The target is the ascorbate-specific PTS system EIIA component from Brachyspira, possibly a single domain of the protein.

Target sequence: MLKELLKDNIQIIDSVSDWQEALSIGAYCLLKKGFIKEEYIKAIINDVYKYGPYIVLTDGVAMPHSRPENGVIKKSMSLLKVRNAVDFYKTEKKVYLFFTLAAEDSNSHQDAVLELADFLCDNEKLNKLITEDLNEKEILNLI

Starting nanobody, numbered sequentially along the chain: QVQLQESGGGLVQPGGSLRLSCAASGTDYGLFAMGWYRQAPGKERELVASILFNDYKKYAESVEGRFTISRDNVKNTLYLQMNSLKPEDTAMYYCRDRVTQSWGQGTQVTVSS

Predicted starting complex, target first:
């Protein structure tokens, strides 16, 4: 489930100028494929300003998302890995991994979210994803 | 494939102005996340200015208030307006698509009295 959602939706870059760029580039492949509108990216950014860094799940990892009515067209997920740590809004936590979630206001994404949670609890695999120079195929095999 | 072509560099006196252009082609979604970088002789390439799809802009401290990044989405062209130029602004200036990490060829700016 998680592997299937992320296929062809993984991008690796060296750095970003700030957390807004990370959220924007992290959602780009979903926007390009027509799975979200630009408004969805703006909504995620605005929600972070309004509610704080709620999307930071643990040190190293964020799951950008907003309400489906803010511009989700089709349920989807992407992964952006940034090699250099990203400072995030109003937190001391550093982020390397951005799992952008677009949900259609249904329970159908629960399995993928649960699989992500299980992956994030595996410290060895998570550390490998953050620190090693893996390509997309290697990342998909790890998940 | 994204292709980027810079132009507008040249020789200018201190206090002068130049406008750099970067024509982009092969982009899937236009000018989504773009930046201008520069590299002086013997130094590392540094980010000068960046712009996102929603017009969010950032500038290096050394150029803030003097340089302005902008884009024309119809022409698919990125610009850098450079005012109050100083000798330390002398560098090769590069356009970059920050989504694909693609670079242009560069255009030389030389500020000399």
């Amino acid at each position: 489930m998680l592997k299937e959602l992320l296929k062809d939706n993984i991008q690796i870059i060296d750095s970003v100028s700030d957390w807004q760029e990370a959220l924007s580039i992290g959602a780009y492949c979903l926007l390009k494929k027509g799975f979200i509108k630009e408004e969805y990216i703006k909504a995620i950014i605005n929600d972070v300003y309004k509610y704080g860094p709620y999307i930071v799940l643990t040190d190293g990892v964020a799951m950008p998302h907003s309400r489906p009515e803010n511009g989700v067209i089709k349920k989807s997920m992407s992964l952006l890995k940034v090699r250099n740590a990203v400072d995030f809004y109003k937190t001391e936590k550093k982020v390397y991994l951005f799992f952008t979630l677009a949900a259609e206001d249904s329970n159908s994404h629960q399995d993928a979210v649960l699989e992500l949670a299980d992956f994030l609890c595996d410290n060895e695999k998570l550390n490998k994803l953050i620190t090693e120079d893996l390509n997309e195929k290697e990342i998909l095999n790890l998940i | 494939q994204v292709q980027l072509q810079e132009s507008g560099g040249g020789l200018v006196q201190p206090g002068g102005s130049l406008r750099l252009s970067c024509a982009a082609s092969g982009t899937d979604y236009g000018l989504f996340a773009m930046g201008w970088y520069r590299q002086a002789p013997g130094k590392e390439r540094e980010l000068v200015a960046s712009i996102l799809f929603n017009d969010y802009k950032k500038y290096a401290e050394s150029v803030e208030g003097r340089f302005t990044i902008s884009r024309d989405n119809v022409k698919n062209t990125l610009y850098l307006q450079m005012n109050s130029l100083k000798p330390e602004d002398t560098a090769m200036y590069y356009c970059r698509d920050r989504v694909t990490q693609s670079w242009g060829q560069g255009t030389q700016v030389t500020v000399s009295s």

Every structure and every binding outcome described here is a computational prediction, not a measurement.

The first design makes two edits to the starting nanobody, Leu52Ile in CDR2 and Gln101Arg in CDR3, and is predicted to bind much more weakly. In the parent, Leu52 rests against the target's Gln20 and Glu21, while Gln101 hydrogen-bonds to the backbone of the target's Ile12 and Asp14 and touches Ile13. The variant cannot be placed reliably on the target, so its contacts are unknown. Glutamine's amide can both donate and accept hydrogen bonds, whereas arginine's side chain only donates, but either edit could be responsible. The starting nanobody remains the parent.

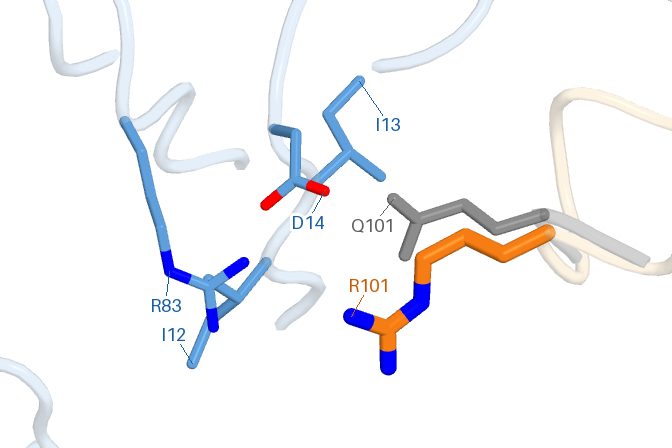
Gln101Arg, with the variant laid onto the parent's pose near target Ile12, Ile13 and Asp14; in the close-ups the old side chain is gray, the new one orange and the target's residues blue. Dashes in these pictures mark polar contacts in a single prediction; a bond that most other predictions lack is treated as absent in the text.

With Phe53Ile alone, in CDR2, predicted binding is far weaker. The parent's phenylalanine lies against Ser24, Glu38, Ile41 and Lys42 on the target's helices, and no dependable binding position emerges without it. Isoleucine is also hydrophobic, so the loss probably concerns shape and reach: a short, branched side chain cannot cover the same surface as a broad ring.

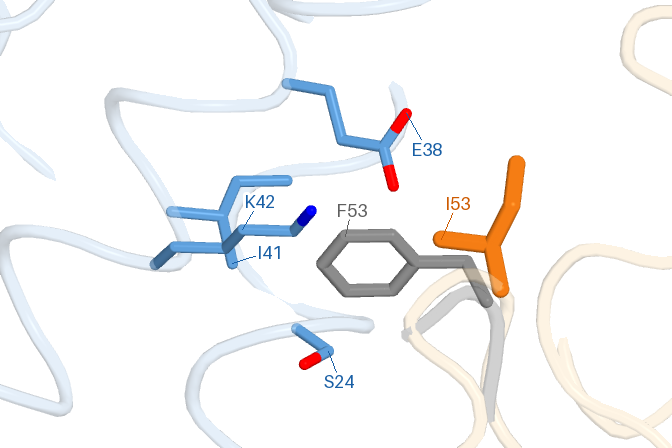
Phe53Ile beside target Ser24, Glu38, Ile41 and Lys42.

The next design combines Leu52His with Gln101Val and is expected to be a much weaker binder. How it would sit on the target is unresolved. Histidine puts a polar ring where leucine meets the target's Gln20 and Glu21, and valine has no side-chain group to replace the hydrogen bonds from Gln101 to the target's backbone. Both are plausible costs, and the pair does not separate them.

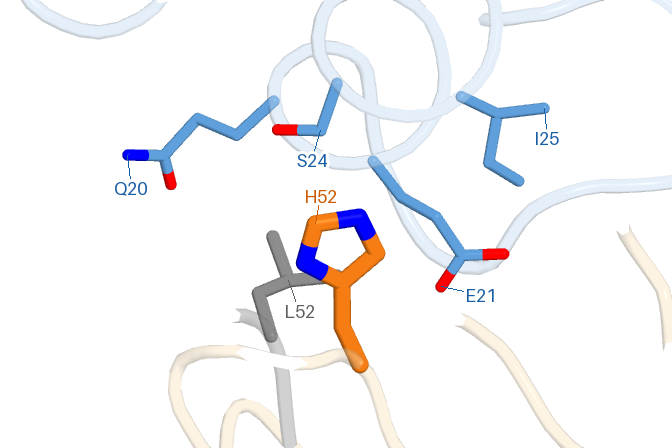
Leu52His with target Gln20, Glu21, Ser24 and Ile25.

For Tyr56Leu in CDR2 together with Val99Ile in CDR3, the predicted effect is negative. Tyr56 hydrogen-bonds to the target's Asp18 and leans on both Asp18 and Gln20; leucine, with no polar group, keeps only the Gln20 contact. Ile99 preserves valine's backbone hydrogen bond to the target's Gln11 and its contact with Tyr28, and also reaches Ile25.

Elsewhere, the binder's Ala33 loses touch with the target's Ile25, Lys58 loses its hydrogen bond to the backbone of Ser17, and Arg98 no longer packs against Glu21. These scattered losses suggest a small shift of the interface, which either edit might cause. Neither is kept.

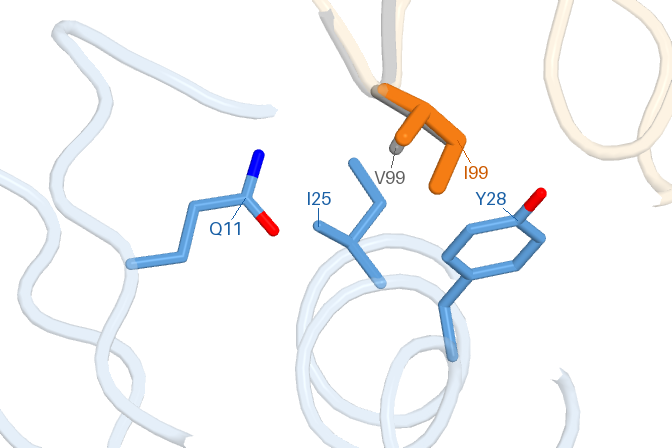
Val99Ile among target Gln11, Ile25 and Tyr28.

Ser50Arg and Leu52Gly, both in CDR2, give a design that is predicted to bind far more weakly. Ser50 only grazes the target's Ser17 in the parent, and a long, charged arginine may not fit there. Glycine, meanwhile, removes the side chain that covers the target's Gln20 and Glu21. With no trustworthy model of the complex, crowding and lost packing both remain conjectures.

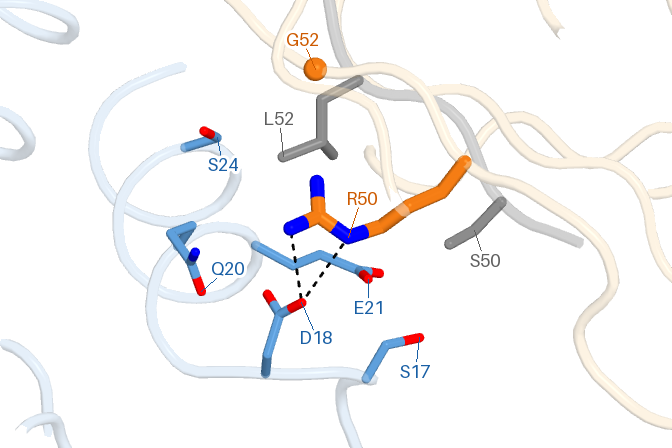
Ser50Arg and Leu52Gly near target Ser17, Asp18, Gln20, Glu21 and Ser24.

Arg98Asp reverses a charge in CDR3, and predicted binding is stronger. Arg98 lies against the target's Glu21 and forms a salt bridge with it. Asp98 still touches Glu21, but now places one negative charge close to another, which would ordinarily be unfavorable. The binder's Ser50 also gains a hydrogen bond to the target's Ser17.

The contacts at position 98 do not explain the improvement. One possibility is that removing the bulky arginine lets the nanobody settle more closely, as the new Ser50 bond hints. A salt bridge in a model need not mean that the residue is the best choice for its position. This design becomes the parent.

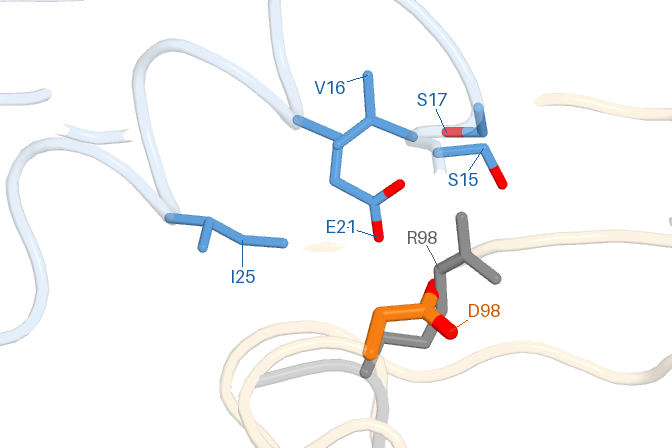
Arg98Asp with target Ser15, Val16, Ser17, Glu21 and Ile25.

Two CDR1 edits follow, Asp28Glu and Phe32Tyr, and the design is predicted to bind more tightly. The binder's Glu28 keeps the packing and the salt bridge that aspartate makes with the target's Lys32, using a side chain one carbon longer. The binder's Tyr32 retains phenylalanine's contacts with the target's Ser24, Tyr28 and Leu31, gives up Ile41, and adds a hydrogen bond to the backbone of Ser24.

Tyrosine seems suited to this site because it offers both a ring for packing and a hydroxyl for hydrogen bonding. The longer reach of glutamate may also help, and the gain belongs to the pair. Both edits join Asp98 in the new parent.

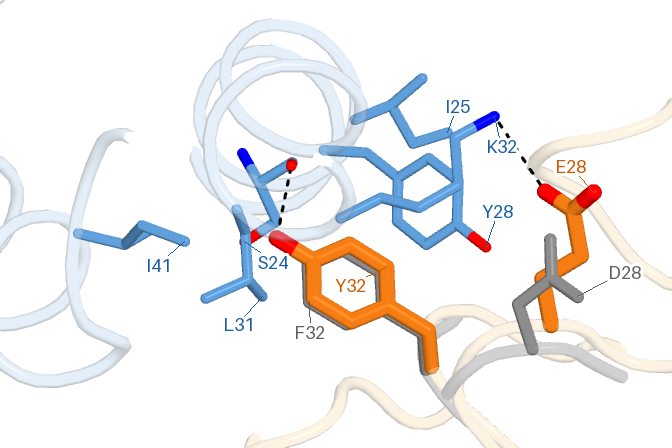
Phe32Tyr and Asp28Glu with target Ser24, Ile25, Tyr28, Leu31, Lys32 and Ile41.

Leu52Ile is now made by itself, and its predicted effect is strongly negative. The parent's leucine lies against the target's Gln20 and Glu21, while the variant has no well-defined position on the target. Isoleucine has the same composition as leucine but branches nearer the backbone, which may be awkward among this parent's neighboring side chains. The edit is not kept.

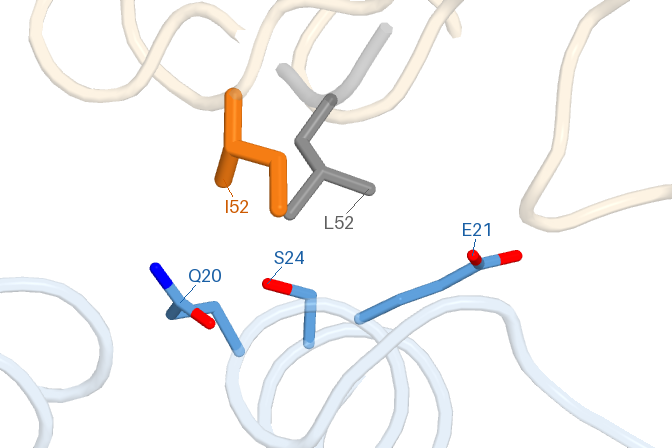
Leu52Ile next to target Gln20, Glu21 and Ser24.

A design carrying Ala33Ile in CDR1 and Asp98Gly in CDR3 is expected to be a far weaker binder. The prediction does not settle on a credible complex. Even the small methyl group of Ala33 reaches the target's Ile25, so there may be little room for isoleucine. Glycine removes the side chain that touches the target's Glu21 and may loosen CDR3. Either change, or both, could account for the result.

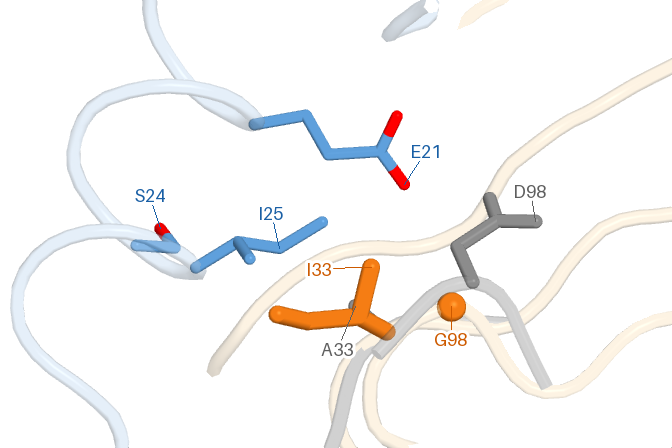
Ala33Ile and Asp98Gly, with the variant laid onto the parent's pose beside target Glu21, Ser24 and Ile25.

When Tyr32Trp in CDR1 is paired with Lys58Asn in CDR2, predicted binding is much weaker. The variant's placement is too uncertain to read contacts from. Tryptophan is larger than tyrosine and lacks its hydroxyl, so it may fit poorly against the target's Ser24, Tyr28 and Leu31. Asparagine shortens and neutralizes a lysine that, in this parent, lies along the target's Ser17 and Asp18. The loss cannot be assigned to one edit.

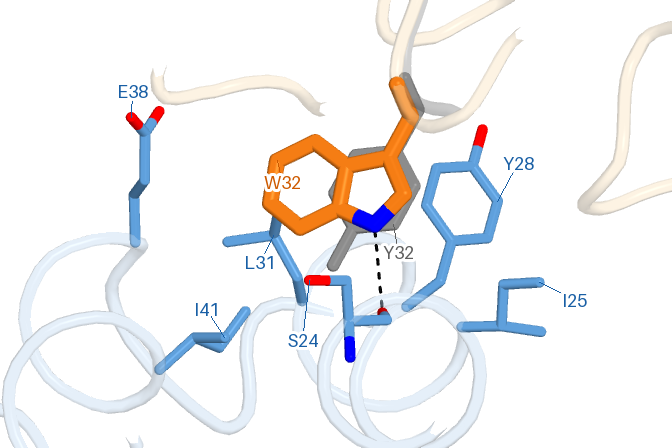
Tyr32Trp with target Ser24, Ile25, Tyr28, Leu31, Glu38 and Ile41.

The single edit Glu28Tyr gives a design predicted to bind more weakly. The new tyrosine still lies against the target's Lys32 and forms a hydrogen bond to its backbone, but the salt bridge is gone. Since aspartate and glutamate both pair with this lysine, the likely lesson is that a complementary charge is worth more here than a ring and a neutral hydrogen bond. Glu28 stays.

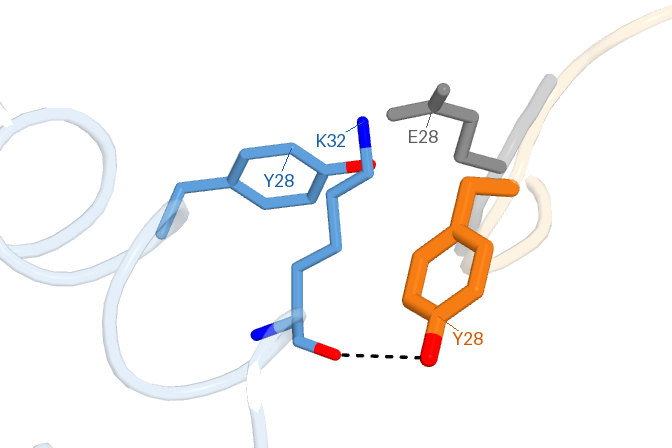
The binder's Glu28Tyr edit beside target Tyr28 and Lys32.

Tyr32Glu, also made alone, has a large negative effect on predicted binding. It removes the ring that sits against the target's Ser24, Tyr28 and Leu31, along with the hydrogen bond to the Ser24 backbone, and no convincing bound arrangement remains. A carboxylate is costly to strip of water and is probably a poor partner for this largely nonpolar patch.

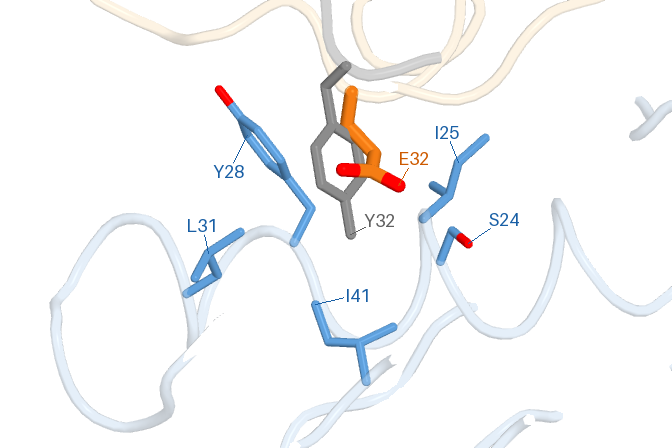
Tyr32Glu, with the variant laid onto the parent's pose among target Ser24, Ile25, Tyr28, Leu31 and Ile41.

The next design joins Leu52Ile to Tyr56His in CDR2 and is expected to be a stronger binder. Ile52 rests on the target's Gln20 and Glu21, as leucine does. His56 keeps the hydrogen bond to the target's Asp18 and adds one to Gln20; it still packs against Gln20, though no longer against Asp18. A compact ring whose nitrogens can donate or accept hydrogen bonds appears to suit these polar neighbors.

Leu52Ile alone is strongly unfavorable in the prediction for this same parent, so adding His56 is what turns the result around. The smaller ring may make room for isoleucine, but the contacts do not establish this. Because Tyr56His is not tried alone, it is unknown whether Ile52 contributes or is merely tolerated. Both edits pass into the new parent.

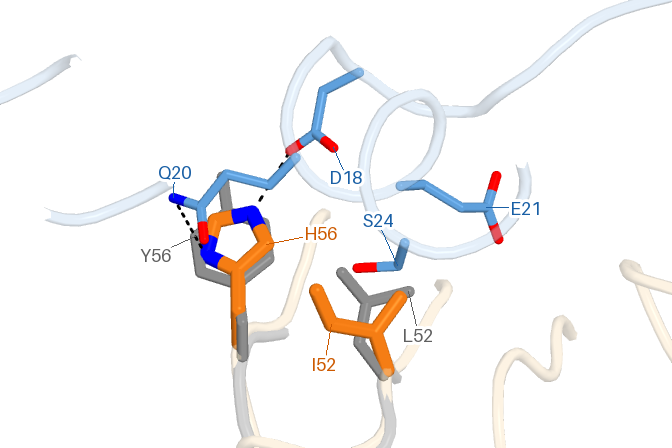
Leu52Ile and Tyr56His with target Asp18, Gln20, Glu21 and Ser24.

With Asp98Pro, predicted binding is essentially unchanged. Proline keeps the contact with the target's Glu21, removes the like-charge pairing and reaches Ile25, while the binder's Ala33 loses its own contact with Ile25. These changes may offset one another. Position 98 evidently does not need a negative charge, which supports the idea that the earlier gain comes from replacing arginine with something compact. The parent retains Asp98.

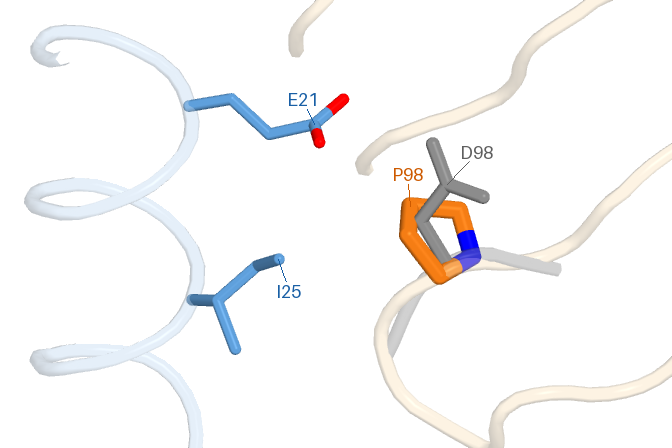
Asp98Pro beside target Glu21 and Ile25.

The design with Phe53Pro is predicted to bind much more weakly. Of the target residues that phenylalanine covers, proline touches only Glu38, losing Ser24, Ile41 and Lys42. The binder's neighboring Asn54 comes into contact with Lys42, apparently without making up the difference. Proline may also constrain the loop, but the simplest reading, which fits Phe53Ile too, is that this surface needs the breadth of an aromatic ring.

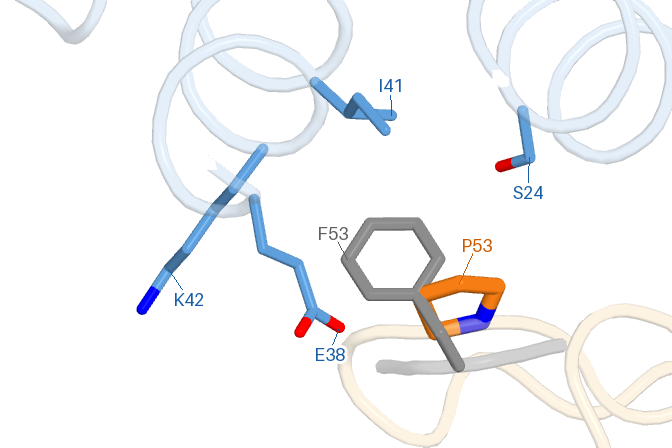
Phe53Pro with target Ser24, Glu38, Ile41 and Lys42.

For Ile52Phe combined with Phe53Leu, predicted binding is far weaker. The pair in effect moves the aromatic ring one position along CDR2, and the nanobody can no longer be positioned with any certainty. Phenylalanine may be too bulky against the target's Gln20 and Glu21, and leucine too small to span Ser24, Glu38, Ile41 and Lys42. The second idea agrees with the other edits at position 53, though it is not isolated here.

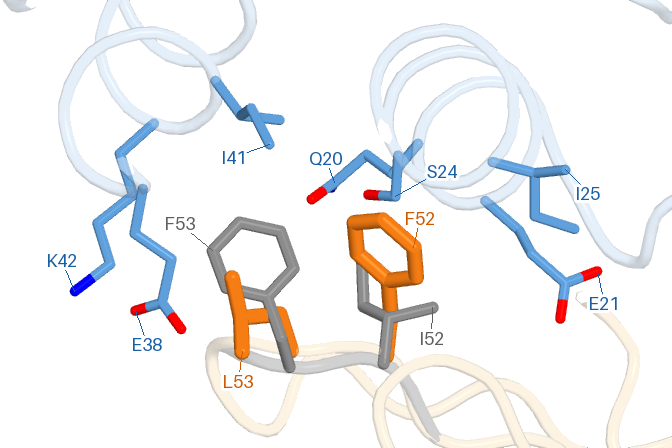
Ile52Phe and Phe53Leu, with the variant laid onto the parent's pose near target Gln20, Glu21, Ser24, Ile25, Glu38, Ile41 and Lys42.

Arg96Ala and Val99Glu, both in CDR3, yield a design expected to be a much weaker binder. No reliable complex is obtained. Val99 makes a backbone hydrogen bond to the target's Gln11 and lies against Tyr28; glutamate could in principle keep the bond, but would bring a charge into a nonpolar contact. Arg96 only brushes the target's Ser15, although it might help support its own loop. Neither edit is cleared of blame, and neither is kept.

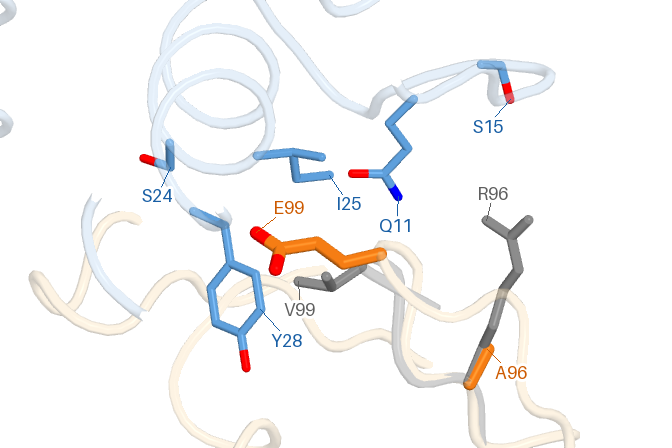
Val99Glu and Arg96Ala, with the variant laid onto the parent's pose near target Gln11, Ser15, Ser24, Ile25 and Tyr28.

The best design overall carries Asp28Glu, Phe32Tyr, Leu52Ile, Tyr56His and Arg98Asp. It is predicted to bind much more tightly than the starting nanobody, and its interface is modelled with confidence.

Final sequence: QVQLQESGGGLVQPGGSLRLSCAASGTEYGLYAMGWYRQAPGKERELVASIIFNDHKKYAESVEGRFTISRDNVKNTLYLQMNSLKPEDTAMYYCRDDVTQSWGQGTQVTVSS

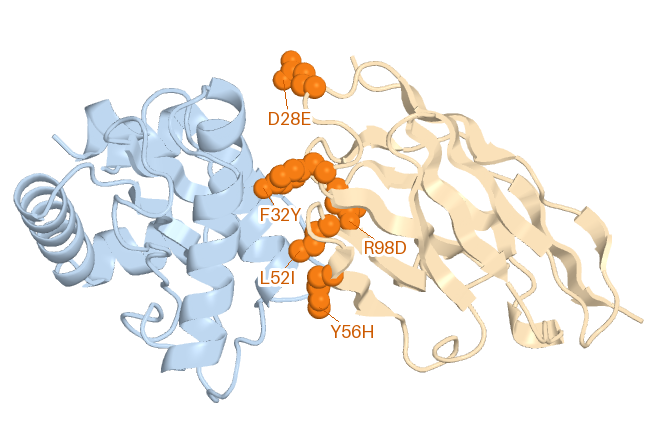
The whole final complex, with the target pale blue, the binder pale orange and the side chains that differ from the start shown as orange spheres.

The predictions favor a binder that covers the target's helices with aromatic side chains. The binder's Phe53 spans the target's Ser24, Glu38, Ile41 and Lys42, and its Tyr32 and Tyr29 lie against the target's Tyr28 and Leu31, with Tyr32 also hydrogen-bonding to the Ser24 backbone. Small nonpolar residues fill in alongside: Ala33 on the target's Ile25 and Val99 on its Tyr28. At binder position 52, facing Gln20 and Glu21, the favored choice is leucine alongside Tyr56 or isoleucine alongside His56.

Around this core, the predictions favor matched polar groups: an acid at binder position 28 for the target's Lys32, His56 for Asp18 and Gln20, and Ser50 for Ser17. The best design also retains hydrogen bonds from the Val99 backbone to the target's Gln11 and from Gln101 to the backbone of Ile12 and Asp14. At position 98, a compact aspartate or proline is preferred to arginine, despite the target's nearby Glu21.

The clearest things to avoid, by these predictions, are losing the ring at binder position 53, putting an acid at 32, giving up the salt bridge at 28, and introducing Ile52 while Tyr56 remains. Enlarging Ala33 or Ser50, putting tryptophan at 32, charging position 99 and replacing Gln101 also appear in designs with much weaker predicted binding, but only alongside other edits, so those cautions are less certain.